Designing a minibinder against a nitroreductase

The starting design is a helical minibinder of 82 residues, modelled with its first and fourth helices lying against a nitroreductase from Actinomycetes. All the structures here, and all the effects on binding, come from computation and not from experiment.

The target sequence is: MGLIDHRPRRLLRRALRMPLWLYRHDLGWLLGTRVVYLATRGRRTGLRRETVLEVVGLNRAAGTVYVVSGWGARSDWYRNLLSAPALEIRLGRRRLQAPRHRFLDAEECRSLLIGYRARHPYAWKVIAPMLGFPADPSGIRGLDRVRAVSFSPASRPTPYRNDDEPARA

The starting binder is: DEEEEIREDLLEAKGFVDSILEEFAGPNADEVIEAFLEEYPEYREVYERVKNIEESNDDFTEADLYIFEAMIGIFLDFLDEQ

Folding the sequences together gives this model.
Amino acid sequence: MGLIDHRPRRLLRRALRMPLWLYRHDLGWLLGTRVVYLATRGRRTGLRRETVLEVVGLNRAAGTVYVVSGWGARSDWYRNLLSAPALEIRLGRRRLQAPRHRFLDAEECRSLLIGYRARHPYAWKVIAPMLGFPADPSGIRGLDRVRAVSFSPASRPTPYRNDDEPARA
Amino acid sequence: DEEEEIREDLLEAKGFVDSILEEFAGPNADEVIEAFLEEYPEYREVYERVKNIEESNDDFTEADLYIFEAMIGIFLDFLDEQ
């Protein structure tokens, strides 16, 4: 008998609109590091596409943000990244233009979700079913649809030429 | 109308927060929410206005709704840190 025995249907309908509204009004910092705003180039239209993704890991020293989709490769943002780099991410008060991205493999994805659940057991219990994450990320079968991506600052000059390039551009 | 829809949305969101507090904190709910608001004072005004929504004639805006909803995620992280 779970004490959370109803789903907030109205909140779920606003799950994308609410965070996008906050980011568009410079209030994205209220979302902390739980979510990240992502802008991609639409693979068919070439137009800017915006979405908000759940953050499941953060390497603060490297500035790397880890996201997942329980919808996997069926999500438009994931498919857009297969075609072109991200245009921008926003996390808390930070904006990163043209971040580098990397598609993570299944073992990395499993490790991220296991770690996220360990650090956020109450959040996992409440949020994971709503977002399509597997109930038990340690199981192989729960992860075959899940996809993970990391975003990092665009950043490092190559050792020879980039010693002379500004880190900012 | 729009104000009544926002109020209904806030009632659902408040009910969700209250359910989380009951499950996590039980009789300690007042202490837990106060500790949260001390750490995240940016939510105090909207939380206290919404807490009294059923007895209040306050006007609520779309911004109030979205700020309260943003609070829920931060609150869940706060609970996991306890």
């Amino acid at each position: 008998m779970g004490l959370i025995d109803h789903r907030p249907r109205r909140l779920l309908r606003r799950a994308l609109r609410m965070p996008l509204w906050l980011y568009r009004h410079d209030l994205g910092w209220l979302l902390g590091t739980r979510v990240v705003y992502l802008a991609t180039r639409g693979r068919r239209t070439g137009l800017r596409r915006e979405t908000v993704l759940e953050v499941v890991g953060l390497n603060r020293a490297a500035g790397t943000v880890y996201v997942v989709s329980g919808w996997g490769a069926r999500s438009d943002w994931y498919r857009n990244l297969l075609s072109a780099p991200a245009l921008e991410i926003r996390l808390g008060r930070r904006r990163l233009q043209a971040p580098r991205h990397r598609f993570l493999d299944a073992e990395e994805c499993r490790s991220l979700l296991i770690g996220y659940r360990a650090r956020h057991p109450y959040a996992w219990k409440v949020i994971a079913p709503m977002l399509g994450f597997p109930a038990d990320p340690s199981g192989i079968r729960g992860l075959d649809r899940v996809r993970a991506v990391s975003f990092s600052p665009a950043s490092r000059p190559t050792p020879y030429r980039n010693d002379d390039e500004p880190a900012r551009a | 109308d729009e104000e009544e829809e926002i109020r209904e949305d806030l009632l659902e969101a408040k009910g969700f927060v209250d359910s989380i507090l009951e499950e996590f904190a039980g009789p300690n709910a007042d202490e837990v929410i106060e500790a949260f608001l001390e750490e995240y004072p940016e939510y105090r005004e909207v939380y206290e206005r919404v807490k009294n929504i059923e007895e209040s004639n306050d006007d609520f805006t779309e911004a109030d709704l979205y700020i309260f909803e943003a609070m829920i995620g931060i609150f869940l992280d706060f609970l996991d840190e306890q």

On the binder's first helix, E8 and D9 form salt bridges with the target's R10, D9 also pairs with R14, F16 rests against the target's P8, L11 and V126, and E23 pairs with its K125. The binder's third helix brings E42 and Y43 up to the target's W29 and L30. Its fourth helix runs from the target's W21 and M18, past R34, to the stretch from H120 to I127. Each round is judged against the current lead, the best design up to that point, which at first is the starting design.

1. What happens when the first helix receives G15I? The mutation is predicted to be harmless but no real help, and the current lead stays. The binder's G15 has no stable contact with the target, whereas I15 reaches the target's H6. Elsewhere, the binder's A70 loses touch with the target's L30. The gain and the loss may offset each other, or both may matter little.

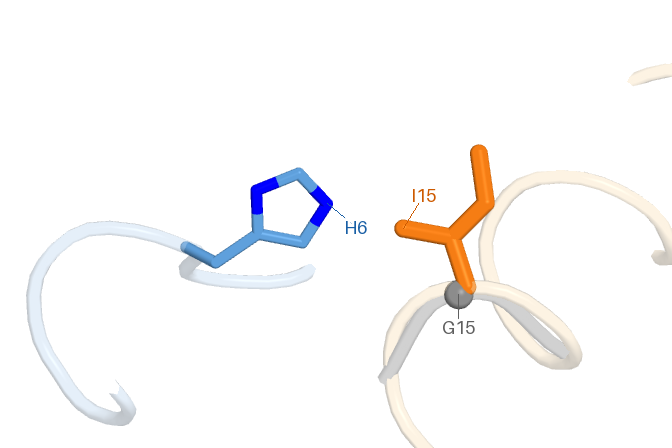
G15I is shown near the target's H6, with the old side chain in gray, the new one in orange and target residues in blue. Here and below, any dashes link polar atoms that lie close in one sampled model; the discussion ignores those that don't recur across predictions.

2. How does the binder take E23I, farther along the same helix? It is predicted to bind far worse, and the mutation is dropped. The binder's E23 lies against the target's L3 and forms a salt bridge with K125. Isoleucine could in principle pack against a leucine, but it has no charge to offer a lysine. The variant cannot be placed on the target with confidence, so the lost salt bridge is only a plausible cause.

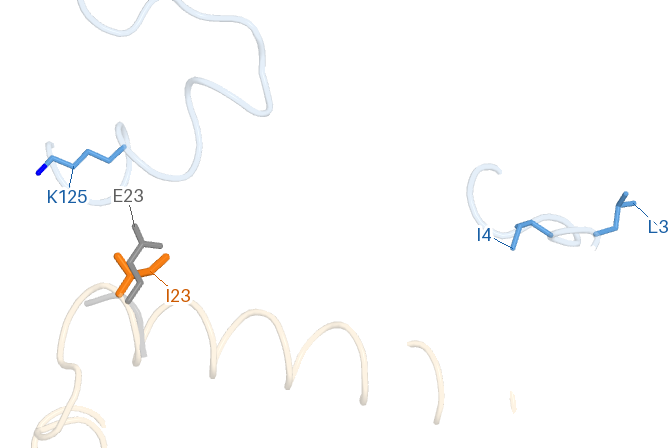
A close view of E23I includes the target's L3, I4 and K125.

3. And what of E23K at that position? By the model, this variant is less likely to bind than the current lead, which again stands. Its placement is also uncertain. Lysine would set a positive charge near the target's K125, where glutamate supplies a negative one. Both replacements remove the salt bridge, which suggests that the acid matters. Yet lysine does less damage than isoleucine, so charge alone does not account for the pair of results.

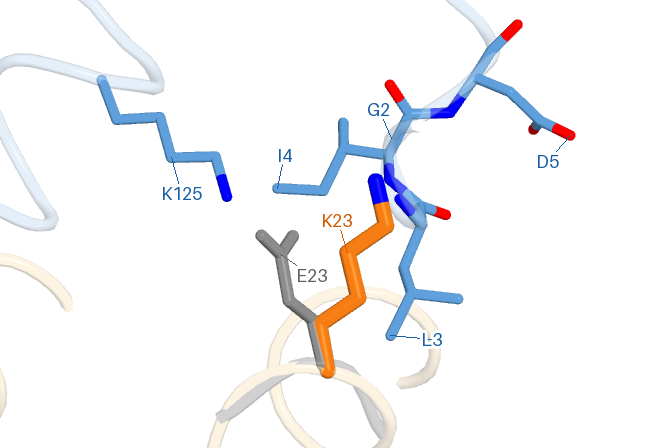
E23K is laid onto the earlier design's pose, beside the target's G2 to D5 and K125.

4. What comes of F16Y+D80F, made on the first and fourth helices? The pair is predicted to be very harmful and is not kept. In the current lead, F16 sits among the target's nonpolar P8, L11 and V126, while D80 lies against H120, P121 and Y122 and hydrogen bonds to the backbone of Y122 and A123. Tyrosine brings a hydroxyl into a greasy setting, and phenylalanine cannot make an aspartate's hydrogen bonds. Either could be responsible, and no reliable model of the complex emerges to help separate them.

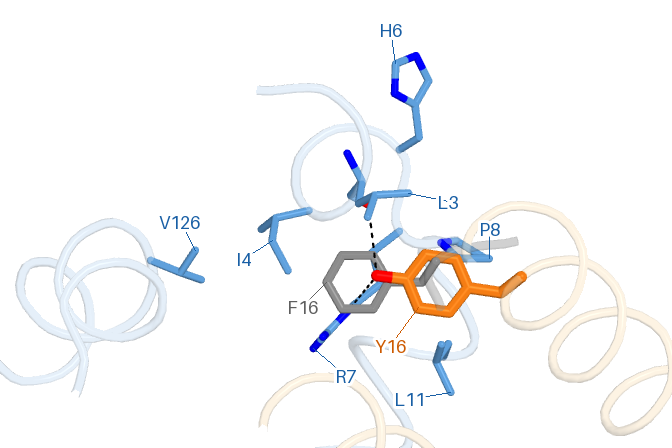
F16Y appears with nearby target residues, among them P8, L11 and V126.

5. What does L79I do, near the end of the fourth helix? The design is predicted to bind better and becomes the current lead. The binder's L79 only grazes the target's Y122, but I79 packs against it. The binder's I20 also gains contact with that ring and E23 hydrogen bonds to it, while F24 loses contact. Leucine and isoleucine are the same size and differ in where they branch, so the benefit probably comes from a better fit around the tyrosine.

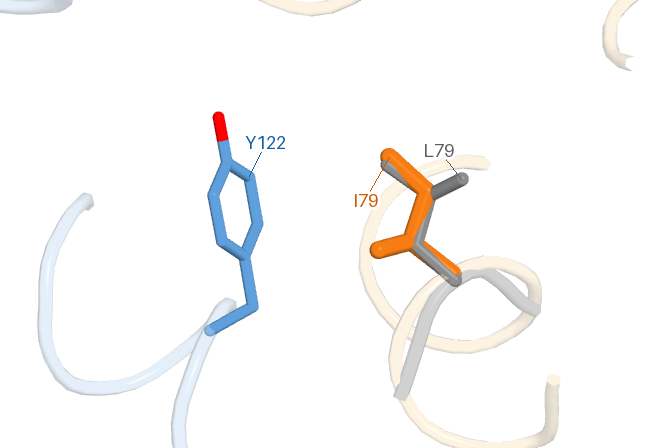
L79I is drawn next to the target's Y122.

6. With I79 in place, how does E12Q+F16S fare? The model makes this variant less likely to bind, so neither mutation is carried forward. The binder's E12 lies along the target's P8, R9 and R10 and hydrogen bonds to the backbone of R9, R10 and L11, whereas Q12 merely touches L11. F16, which now contacts the target's P8, V126 and M130, gives way to a serine with no lasting contact. The binder's Y66 also loses its hydrogen bond to the target's R17. An acid suits exposed backbone NH groups and a large ring suits a nonpolar patch, so either loss could explain the decline.

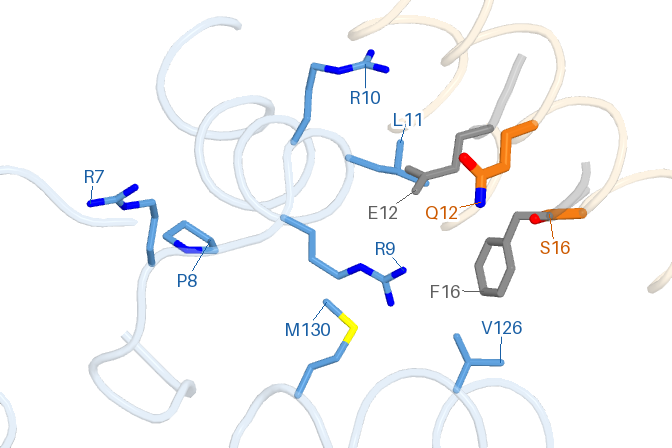
E12Q and F16S are shown with the target's R7 to L11, V126 and M130.

7. What is the effect of I72V on the fourth helix? It is predicted to be harmful, and the current lead keeps its isoleucine. Both side chains only brush the target's L11, so direct contact explains little. The losses lie elsewhere: the binder's D9 no longer packs against the target's R10, F16 leaves M130, and Y66 gives up its hydrogen bond to R17. Perhaps the extra methylene of isoleucine supports the binder's own packing and so helps position those side chains.

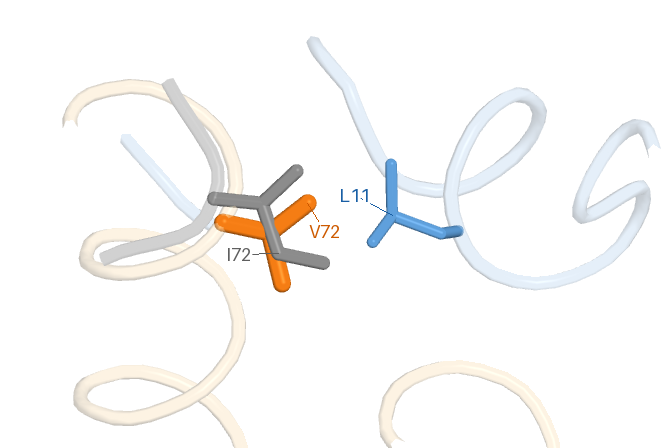
I72V is seen alongside the target's L11.

8. Where does D80L leave the design? It is predicted to bind much worse, and the mutation is discarded. The variant has no dependable placement, but we can see what is given up: the hydrogen bonds from the binder's D80 to the backbone of the target's Y122 and A123. These residues lie at the start of a helix, where backbone NH groups typically lack partners and welcome a carboxylate. Leucine cannot serve that role, and neither can the phenylalanine of round 4. Because D80L is made alone, it gives firmer grounds for thinking that the aspartate matters.

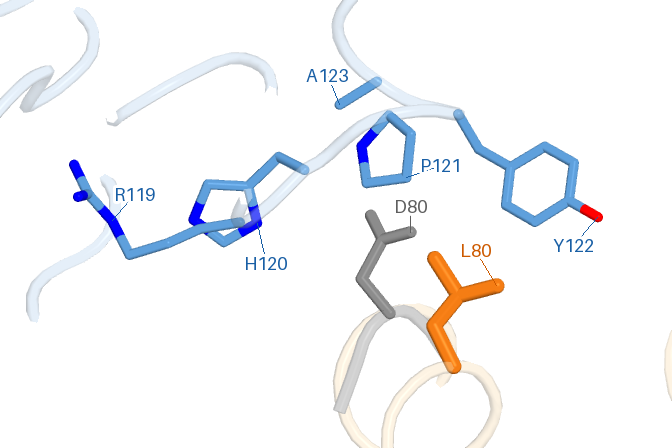
D80L is pictured with the target's R119 to A123.

9. What follows from Y40N+E69F? Together they are predicted to be helpful, and both enter the current lead. Position 40 is in a binder loop and makes no consistent contact with the target as either residue. The binder's E69 touches the target's L11 and M18 and forms a salt bridge with R14. F69 gives up that bridge but packs against L11, R14, A15 and M18. Meanwhile the binder's E5 picks up a salt bridge to R14, and contacts around D9 and E12 shift. A ring plausibly suits this largely nonpolar helix face, with another acid serving the arginine, although an indirect contribution from Y40N cannot be excluded.

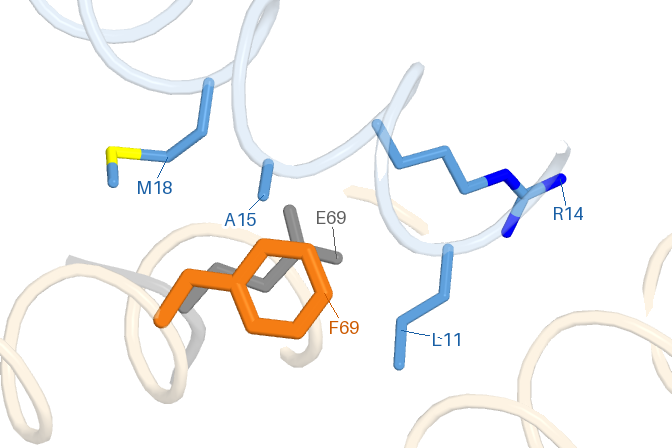
E69F is displayed with the target's L11, R14, A15 and M18.

10. How does the first helix respond to F24L? The variant is less likely to bind, according to the model, and F24 stays. In the current lead the binder's F24 is again in contact with the target's Y122, and L24 touches it too. However, the binder's E23 and I79 both stop packing against that tyrosine. The larger, flatter phenylalanine may help organize the group of side chains around Y122, so preserving one residue's contact need not preserve its neighbours'.

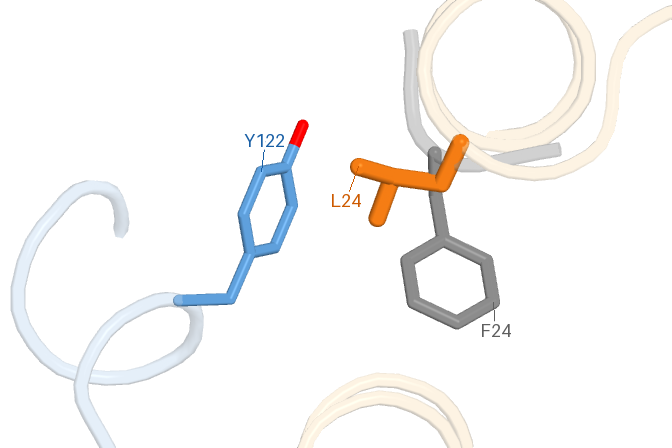
F24L is shown facing the target's Y122.

11. What about Y43F+Y66M, on the third and fourth helices? This design is predicted to bind better and takes over as the current lead. The binder's Y43 packs against the target's L30 and hydrogen bonds to its backbone, and F43 keeps only the packing. Y66 contacts the target's R14, M18 and W21, while M66 keeps M18 and W21. Contacts are lost, so they do not explain the improvement. Both mutations remove a hydroxyl near nonpolar surface, which may make burial easier, but we cannot tell which deserves the credit.

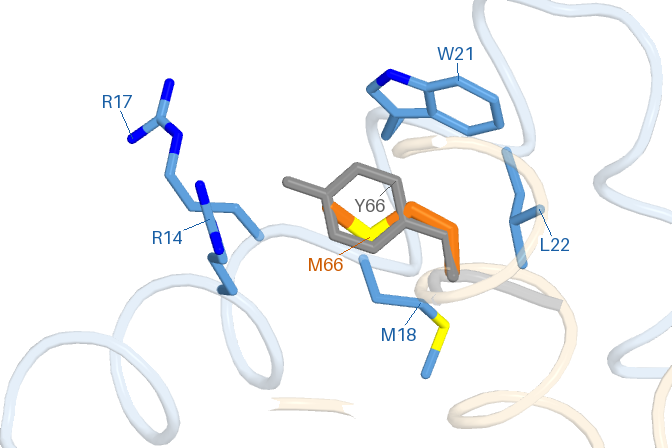
Y66M appears with the target's R14, R17, M18, W21 and L22.

12. How does A63W+I79D turn out? Predicted binding falls sharply, and the current lead is unchanged. The binder's small A63 sits against the target's W21, where a tryptophan might not fit. I79D puts a charge in place of the nonpolar side chain that packs against the target's Y122. The model finds no convincing arrangement for the complex, so crowding, lost packing or both could be at work.

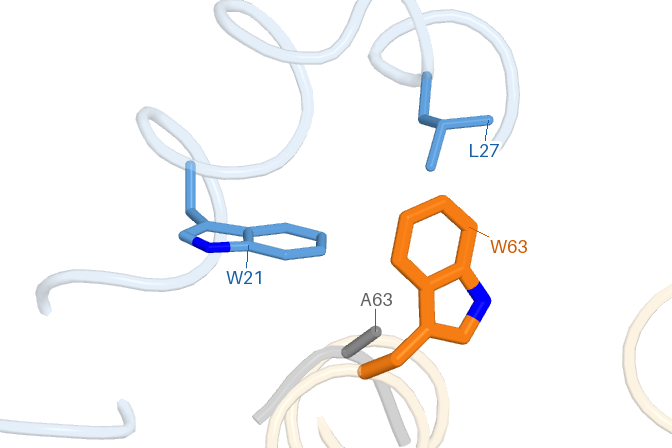
A63W is drawn near the target's W21 and L27.

13. What does the fourth helix make of E62K+F69H? The combination is predicted to be severely harmful and is set aside. The binder's E62 lies against the target's W21, and lysine reverses its charge near a target helix rich in arginine. Histidine retains a ring at position 69, but a smaller and more polar one, probably less suited to the target's L11, A15 and M18. The variant's position on the target is unresolved, and neither mutation can be singled out.

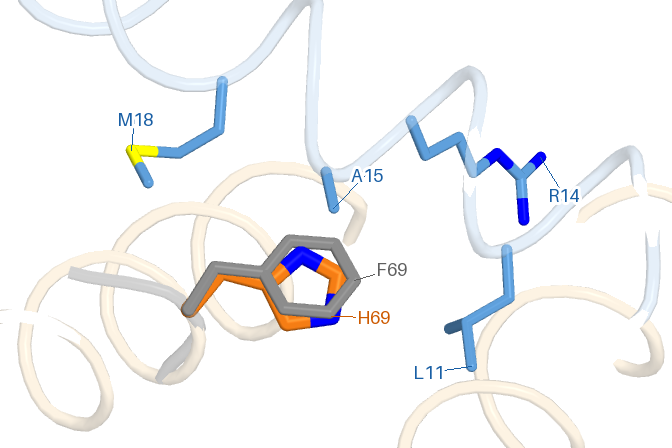
F69H is laid onto the earlier design's pose, with the target's L11, R14, A15 and M18.

14. What happens with E62L by itself? By the model, the design is far less likely to bind, so E62 remains. L62 still packs against the target's W21, and the binder's M66 even gains contact with L22, which leaves the drop unexplained by contacts. One possibility, consistent with round 13, is that a negative charge here favors binding to the positively charged target helix even without a salt bridge.

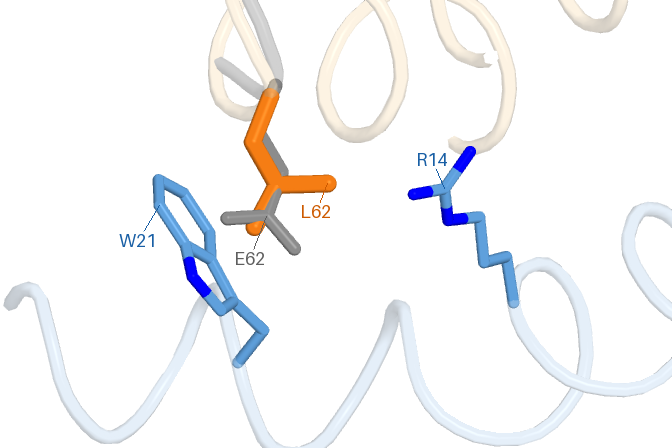
E62L is seen with the target's R14 and W21.

15. What does G73L bring to the middle of the fourth helix? It is predicted to be helpful, giving a new current lead. The binder's G73 meets the target's R34 through a backbone hydrogen bond. That bond is no longer seen with L73, which instead packs against R34 and I127. Leucine probably fills space that glycine leaves empty, and it is generally more favorable within a helix.

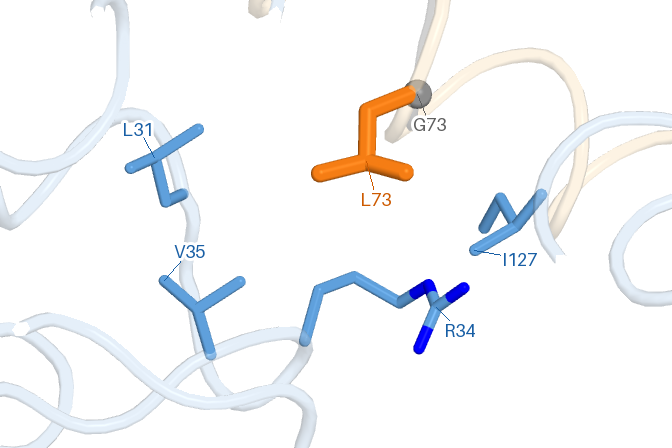
G73L is shown among the target's L31, R34, V35 and I127.

That last design is the best overall, carrying Y40N+Y43F+Y66M+E69F+G73L+L79I. It is predicted to bind far better than the start, and its interface is modelled with confidence.

Its sequence is: DEEEEIREDLLEAKGFVDSILEEFAGPNADEVIEAFLEENPEFREVYERVKNIEESNDDFTEADLMIFFAMILIFLDFIDEQ

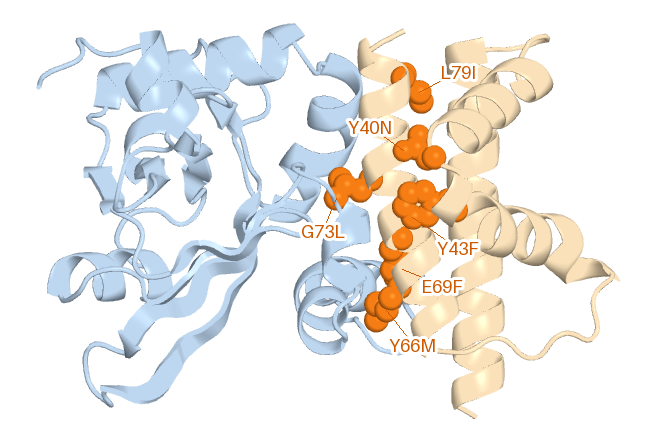
The whole final complex has the target in pale blue, the binder in pale orange and the side chains that differ from the start as orange spheres.

What, then, does this target want? The predictions favor a nonpolar centre on the binder's fourth helix: M66 against the target's M18 and W21, F69 across L11, R14, A15 and M18, and L73 against R34 and I127. The binder's F43 covers the target's L30, and F16 meets V126. Around the target's Y122 they favor close nonpolar packing from I20, L76 and I79, with phenylalanine retained at binder position 24 and isoleucine at 72, perhaps as support. The preferences at 16, 43, 66 and 69 are less certain, because those positions change only in pairs.

Around that centre, the predictions favor acids. The binder's D80 meets the backbone of the target's Y122 and A123, E23 pairs with K125, and E62 is preferred beside W21. The binder's E5, E8 and D9 engage the target's R10 and R14, and D77 pairs with R34, though none of these is tested by mutation. The clearest thing to avoid is trading the acid at 23, 62 or 80 for a hydrophobic side chain, along with a positive charge at 23 or a smaller side chain at 24 or 72. On the weaker evidence of paired mutations, the predictions also discourage bulk at 63, loss of the acid at 12, and polar residues at 16, 69 and 79.